An aspartate in a loop, followed directly by a tyrosine, a tryptophan and a glutamate, marked one side of the site on the target, a bacterial DUF7660 domain-containing protein. Helices bearing further tryptophans formed the other side. The binder was a nanobody, numbered sequentially along its chain. All structures and changes in binding came from computation, not experiment.

Target sequence: MDLNDTGAVKNREDLAAYVRALAEESATPPDYWENVDLPRYLEAMSSWIGSMDGWARNQGRELPEQPTWSLVADILRAACVYE

Starting nanobody: QVQLVESGGGLVQAGGSLRLSCTASGYDFKRMNFAWYRQAPGKERELVAAISRRRSITYADSVKGRFTISRDNTKNTVSLQMDSLKPEDTAVYYCNAKFFPKGSPYLQNFWGQGTQVTVSS

This is the structural model for those sequences.
Amino acid sequence: MDLNDTGAVKNREDLAAYVRALAEESATPPDYWENVDLPRYLEAMSSWIGSMDGWARNQGRELPEQPTWSLVADILRAACVYE
Amino acid sequence: QVQLVESGGGLVQAGGSLRLSCTASGYDFKRMNFAWYRQAPGKERELVAAISRRRSITYADSVKGRFTISRDNTKNTVSLQMDSLKPEDTAVYYCNAKFFPKGSPYLQNFWGQGTQVTVSS
Repeated sequence: MDLNDTGAVKNREDLAAYVRALAEESATPPDYWENVDLPRYLEAMSSWIGSMDGWARNQGRELPEQPTWSLVADILRAACVYE
Repeated sequence: QVQLVESGGGLVQAGGSLRLSCTASGYDFKRMNFAWYRQAPGKERELVAAISRRRSITYADSVKGRFTISRDNTKNTVSLQMDSLKPEDTAVYYCNAKFFPKGSPYLQNFWGQGTQVTVSS
């Protein structure tokens, strides 16, 4: 599972595999992870969720009324690196 | 547009030294993670040395003690000092940059064009 290809996450089975891969990476996180403990990860996730409309606008994208599986993966990945 | 430009390659005799340089432009240099890779004819591209935005450093076992990676955030350059060169170090050397743009979950990955290093016996 390529953790940097969140667009490949199309269904709940893909998301489960994505999260499993993310859990494995978190055990020995690469240097580009900013948020390496649970409190920092959740705080970053919350902050990114609160500002993701700005991110979507900058990408020329609309946020869906209901999150897609790939958008959930985007949130999970952003939380690793958002500062 | 992000661009990486390598320089400093050339021909050197075994036991000699070379210093490779990579100048990065097009994004905030301080937020980038850099590496040097090399590829010899008929071989796969391999990691030589990496230096993170936080200055954490990794070396391949084959170059440890002989090569030194560094970064200068003022000059927007990453350097690879190569000492005690051996014929097996002969390869095209590539600068690599990886980063997450601010606010983005999408990893960016860029490569330079490469610079030839040839170590003669």

In the starting model, the binder's CDR2 met target D31 and E34, while CDR1 formed a salt bridge with target E83. CDR3 lay against target Y32 and the helical residues W48, W55, D74, R77, A78 and V81.

## Mutant 1

R54->K left predicted binding about where it was. The lysine, in CDR2, kept arginine's salt bridge with target E34 and added a hydrogen bond to the backbone of target W33. Either positive side chain apparently served, and the starting design remained the current lead.

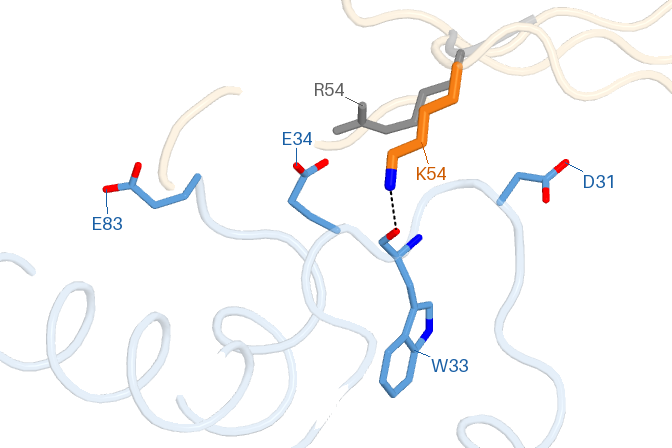
R54->K near target D31, W33, E34 and E83, with the old side chain gray, the new one orange and target residues blue. Only one of the repeated predictions is pictured each time, with dashes for its possible hydrogen bonds; the text follows the consensus of the predictions, so the two can differ.

## Mutant 2

The R55->G form was predicted to perform on a par with the current lead. Neither residue at this CDR2 position made a lasting target contact, which probably explained the indifference. The swap was not kept.

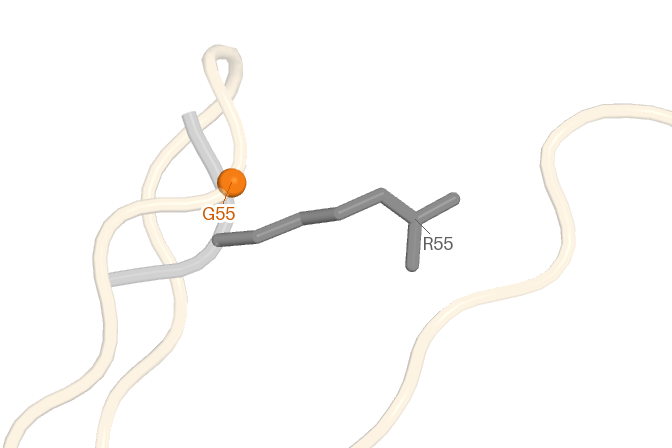
R55->G, with no target residue near enough to be drawn.

## Mutant 3

Per the model, R31->D, N33->D, S56->A and P101->E together lowered affinity. No reliable bound structure emerged. Binder R31 had paired with target E83 and S56 had hydrogen-bonded to target D31, whereas N33 only grazed the target and P101 had no stable contact. Losing those polar partners while adding negative charge near an acidic surface may have hurt, but no single swap could be blamed.

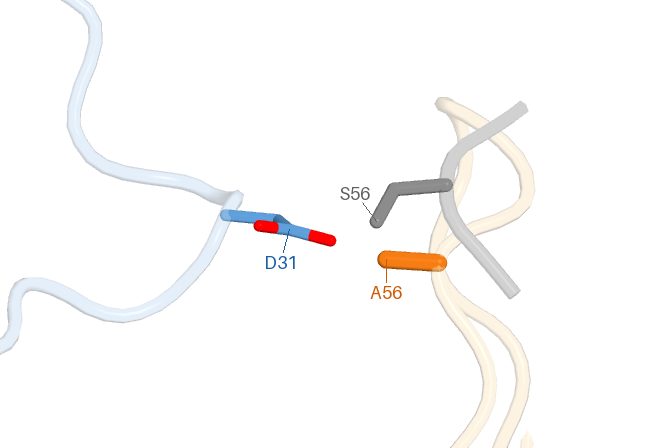
S56->A beside target D31.

## Mutant 4

With S56->T and L107->I, the binder was expected to grip about as well as before. The threonine only brushed target D31, where serine had formed a hydrogen bond, and isoleucine rested on target N4 as leucine had. This conservative pair was not adopted.

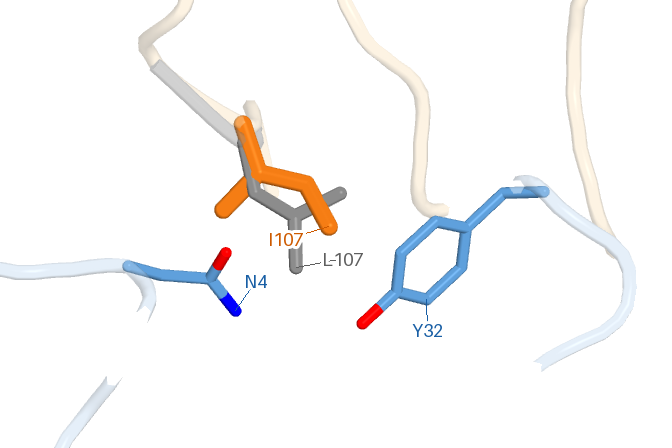
L107->I near target N4 and Y32.

## Mutant 5

For F100->K, predicted binding went down. The phenylalanine in CDR3 had nestled against target Y32, R77 and V81, and the mutant could not be placed with confidence. Lysine presumably lacked the broad nonpolar face for this spot and brought positive charge toward target R77.

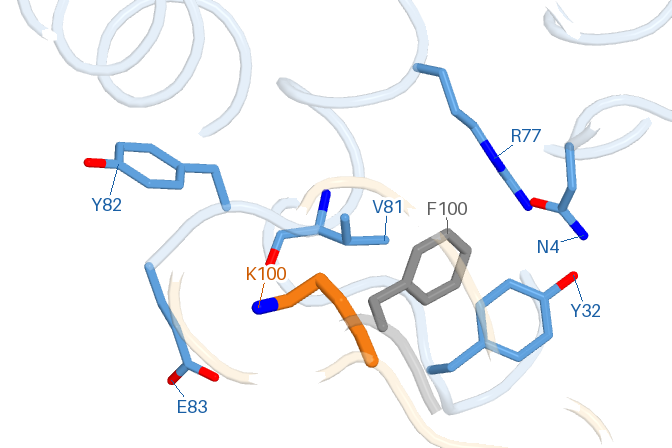
F100->K among target N4, Y32, R77, V81, Y82 and E83.

## Mutant 6

The form combining R54->K, S56->T, K98->Y and L107->I performed far better in the predictions and became the current lead. Binder K98 had made no lasting contact, but Y98 lay against target D31 and Y32 and hydrogen-bonded to D31. Binder I107 now reached target Y32 as well as N4. Binder K54 kept the salt bridge with target E34, though near the like charge of target R40, and T56 made no stable contact.

The other swaps had been neutral in mutants 1 and 4, which pointed to the tyrosine, with its ring and hydroxyl, as the likely contributor. It was never tested alone, however.

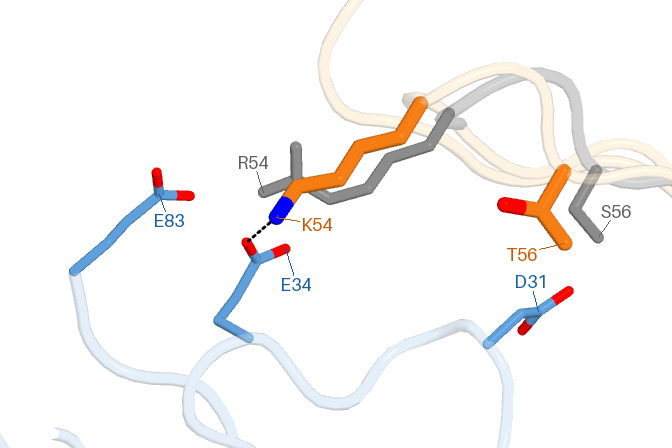
R54->K and S56->T near target D31, E34 and E83.

## Mutant 7

According to the model, S104->L sharply lowered affinity. The serine in CDR3 had only skimmed target W55 and V81, and the mutant yielded no dependable complex. A bulkier side chain may have disturbed the loop between binder G103 and P105, both of which contacted the target.

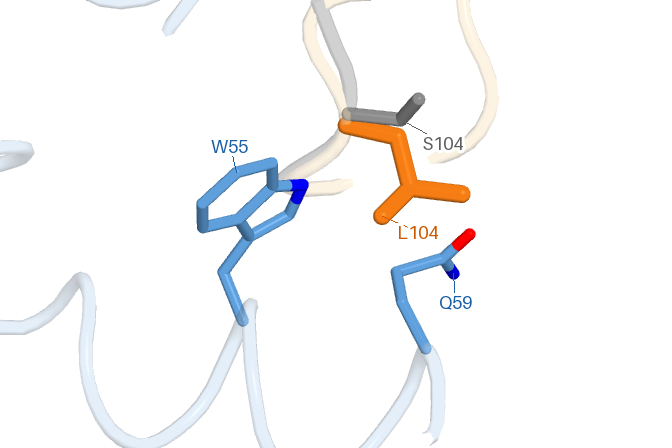
S104->L near target W55 and Q59.

## Mutant 8

With N33->D, the binder was predicted to grip better, and this mutant became the current lead. Both residues at this CDR1 position only grazed target Y32, so direct contact did not explain the gain.

The changes lay in CDR2, where binder R53 settled onto target D31 and Y32, and S52 gained a hydrogen bond to target D31. The salt bridges from binder R53 to target E83 and binder K54 to target E34 disappeared, as did K54's approach to target R40. The aspartate may have acted by repositioning CDR2.

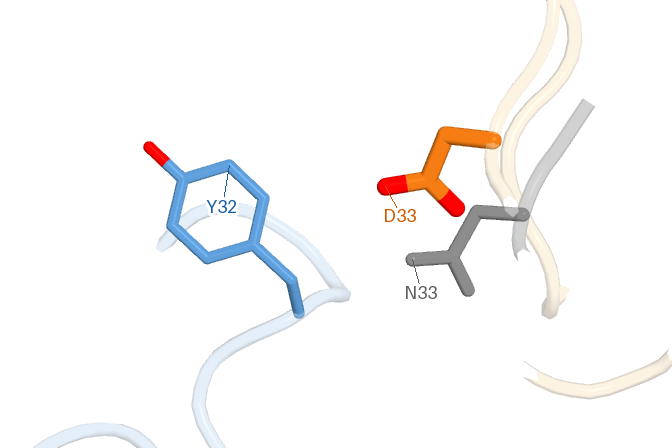
N33->D beside target Y32.

## Mutant 9

For T56->K with P105->Y, computed binding fell steeply, and no trustworthy pose was found. In the current lead, binder T56 hydrogen-bonded to target D31, and P105 sat among target W48, W55, D74, R77 and A78. Tyrosine may have been too large for the proline's niche, and lysine too long to replace the hydroxyl, but their effects could not be separated.

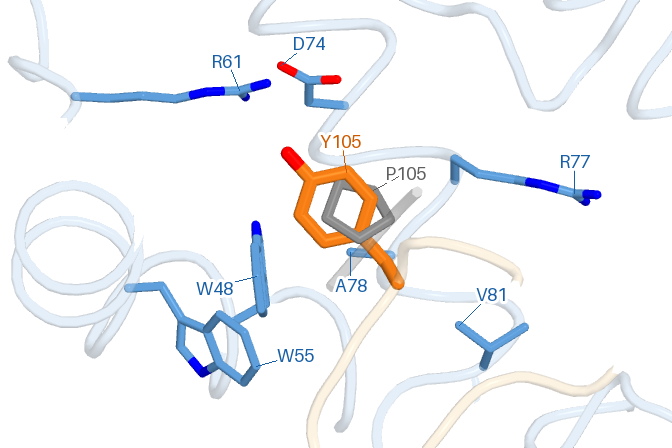
P105->Y among target W48, W55, R61, D74, R77, A78 and V81.

## Mutant 10

The R53->V form was modelled as far worse than the current lead, with no convincing bound arrangement. The arginine had lain across target D31 and Y32. Valine probably lacked the reach to cover them, and it offered no positive charge to this acidic loop.

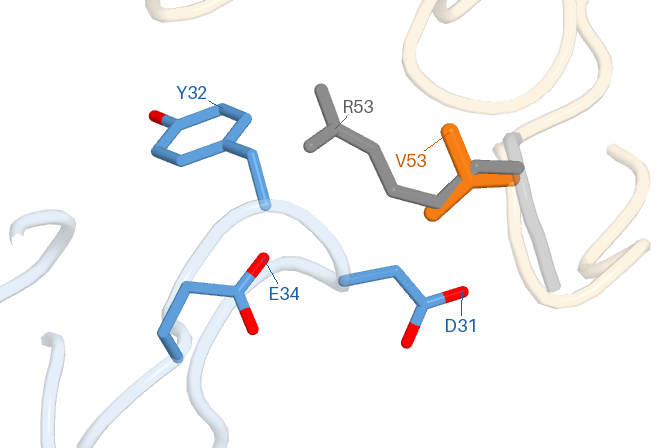
R53->V, overlaid on the earlier design's pose, near target D31, Y32 and E34.

## Mutant 11

Per the model, T56->I greatly reduced affinity and left the binding mode uncertain. Isoleucine is branched like threonine but has no hydroxyl to donate a hydrogen bond to target D31. A larger, nonpolar group beside that carboxylate was the likely problem.

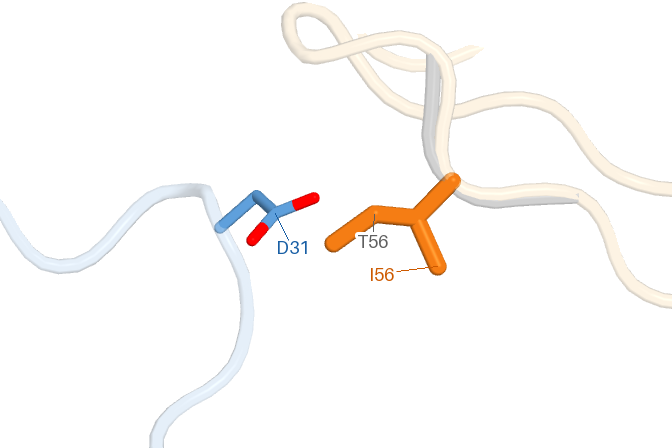
T56->I, overlaid on the earlier design's pose, beside target D31.

## Mutant 12

With S52->G and K102->R, the predicted grip improved, and the pair entered the current lead. Glycine gave up serine's hydrogen bond and packing with target D31, but the backbones of binder R53 and K54 gained hydrogen bonds to that residue. Binder D33 also came near its like charge. Neither residue at binder position 102 held a target contact. Removing the serine side chain may have let the CDR2 backbone close around target D31, although neither swap was tested alone.

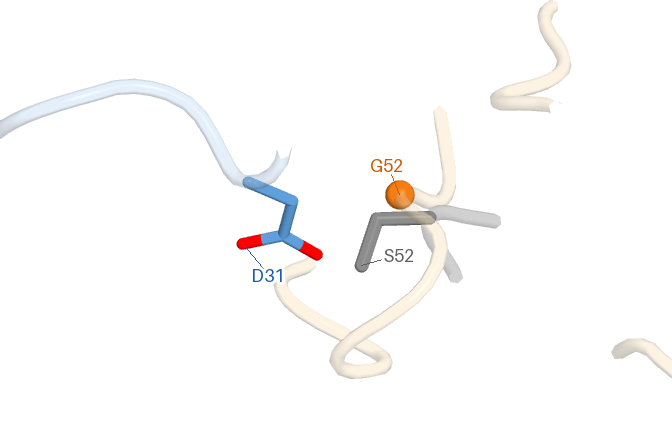
S52->G beside target D31.

## Mutant 13

For R53->K, Y98->W, F100->V and G103->T together, expected binding dropped sharply. The mutant had no reliable pose. Binder R53, Y98 and F100 had all pressed on target Y32, and the backbone of G103 had hydrogen-bonded to target W48. Reshaping so much of the interface probably spoiled the fit, but the individual costs remained unknown.

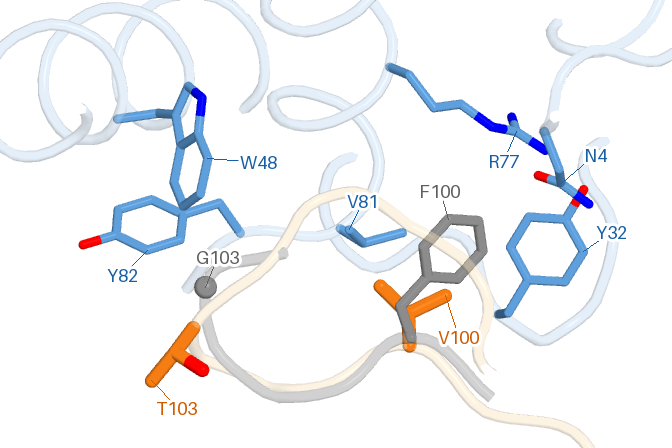
G103->T and F100->V near target N4, Y32, W48, R77, V81 and Y82.

## Mutant 14

The form carrying D33->I and R53->Y was predicted to perform far worse than the current lead. Binder I33 removed a like-charge pairing and packed against target D31 and Y32. Binder Y53 hydrogen-bonded to target D31 and E34, and K54 regained its salt bridge with target E34.

However, position 53 no longer covered target Y32, and binder T56 lost its backbone hydrogen bond to target D31. Those losses may have mattered, but the contacts did not readily account for so large a decline.

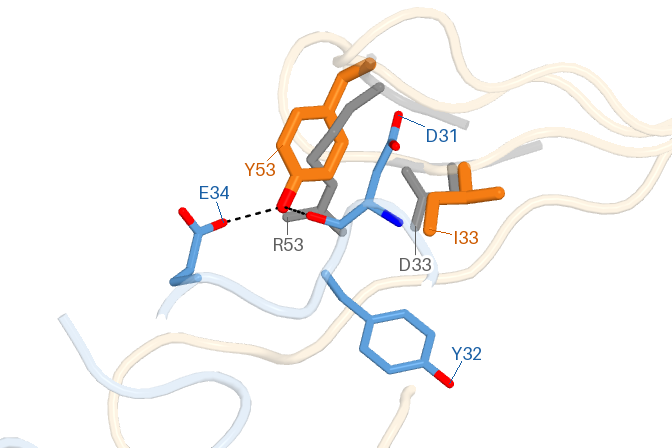
R53->Y and D33->I near target D31, Y32 and E34.

## Mutant 15

In the model, K54->R with F100->Y strongly lowered affinity, and no credible complex formed. Binder K54 had lain against target D31 and hydrogen-bonded to both it and the backbone of target W33. The added hydroxyl at position 100 may have fitted poorly among target Y32, R77 and V81. Arginine and lysine had been interchangeable in mutant 1, but CDR2 had since changed its contacts, so either swap could have been responsible.

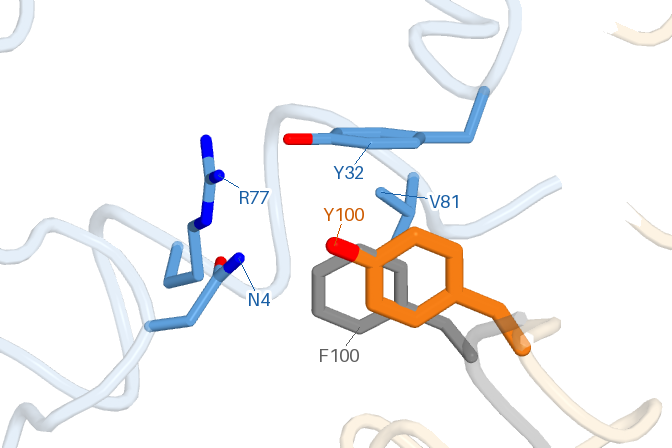
F100->Y, overlaid on the earlier design's pose, near target N4, Y32, R77 and V81.

## Mutant 16

With S104->L, this time in the current lead from mutant 12, the binder was expected to grip worse. Leucine packed against target W55, which serine had only skimmed, but binder G103 lost its backbone hydrogen bond to target W48. That trade supported the inference that bulk here displaced the loop.

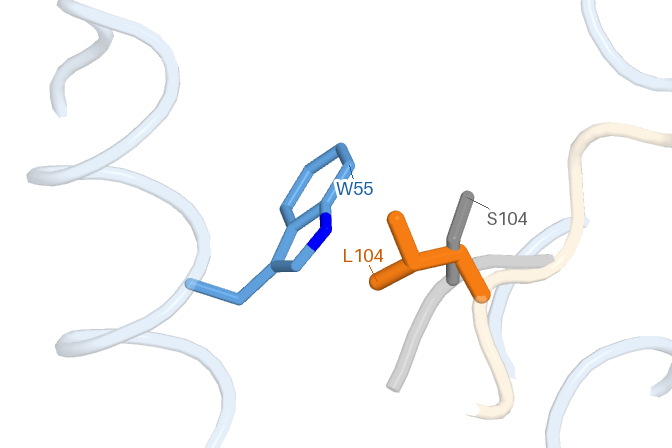
S104->L beside target W55.

## Final design

Mutant 12 was the best design overall, with a confidently modelled interface and far better predicted binding than the start. It carried N33->D, S52->G, R54->K, S56->T, K98->Y, K102->R and L107->I.

Final nanobody: QVQLVESGGGLVQAGGSLRLSCTASGYDFKRMDFAWYRQAPGKERELVAAIGRKRTITYADSVKGRFTISRDNTKNTVSLQMDSLKPEDTAVYYCNAYFFPRGSPYIQNFWGQGTQVTVSS

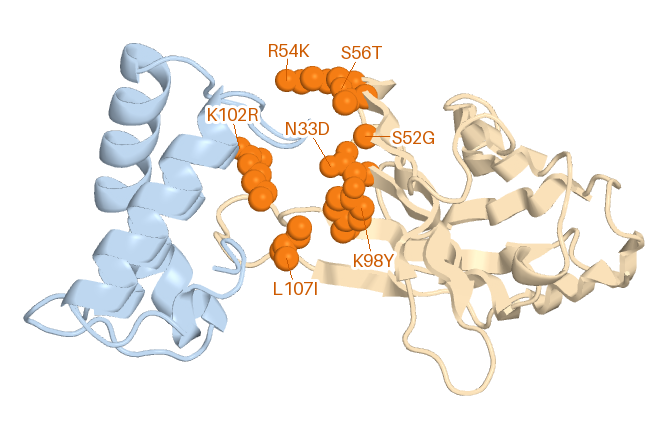
The final complex, with the target pale blue, the binder pale orange and side chains that differ from the start as orange spheres.

## What the target wanted

The predictions favored a CDR2 that surrounded target D31 with backbone hydrogen bonds from binder positions 53 to 56. They preferred a long, positive arginine at 53 and a small hydroxyl side chain at 56, alongside glycine at 52 and aspartate at 33. The starting salt bridges to target E34 and E83 appeared dispensable.

In CDR3, the favored arrangement placed the aromatic rings of binder Y98 and F100 on target Y32, with aliphatic I107 on target N4. Binder G103 bonded to target W48 through its backbone, and compact P105 sat against target W48 and W55. Binder Y106, never varied, packed on target W55 and hydrogen-bonded to target R61 and D74.

Single swaps argued against valine at binder position 53, isoleucine at 56, lysine at 100 and leucine at 104. Above all, the predictions disfavored new nonpolar contacts that came at the expense of backbone hydrogen bonds to target D31 or W48.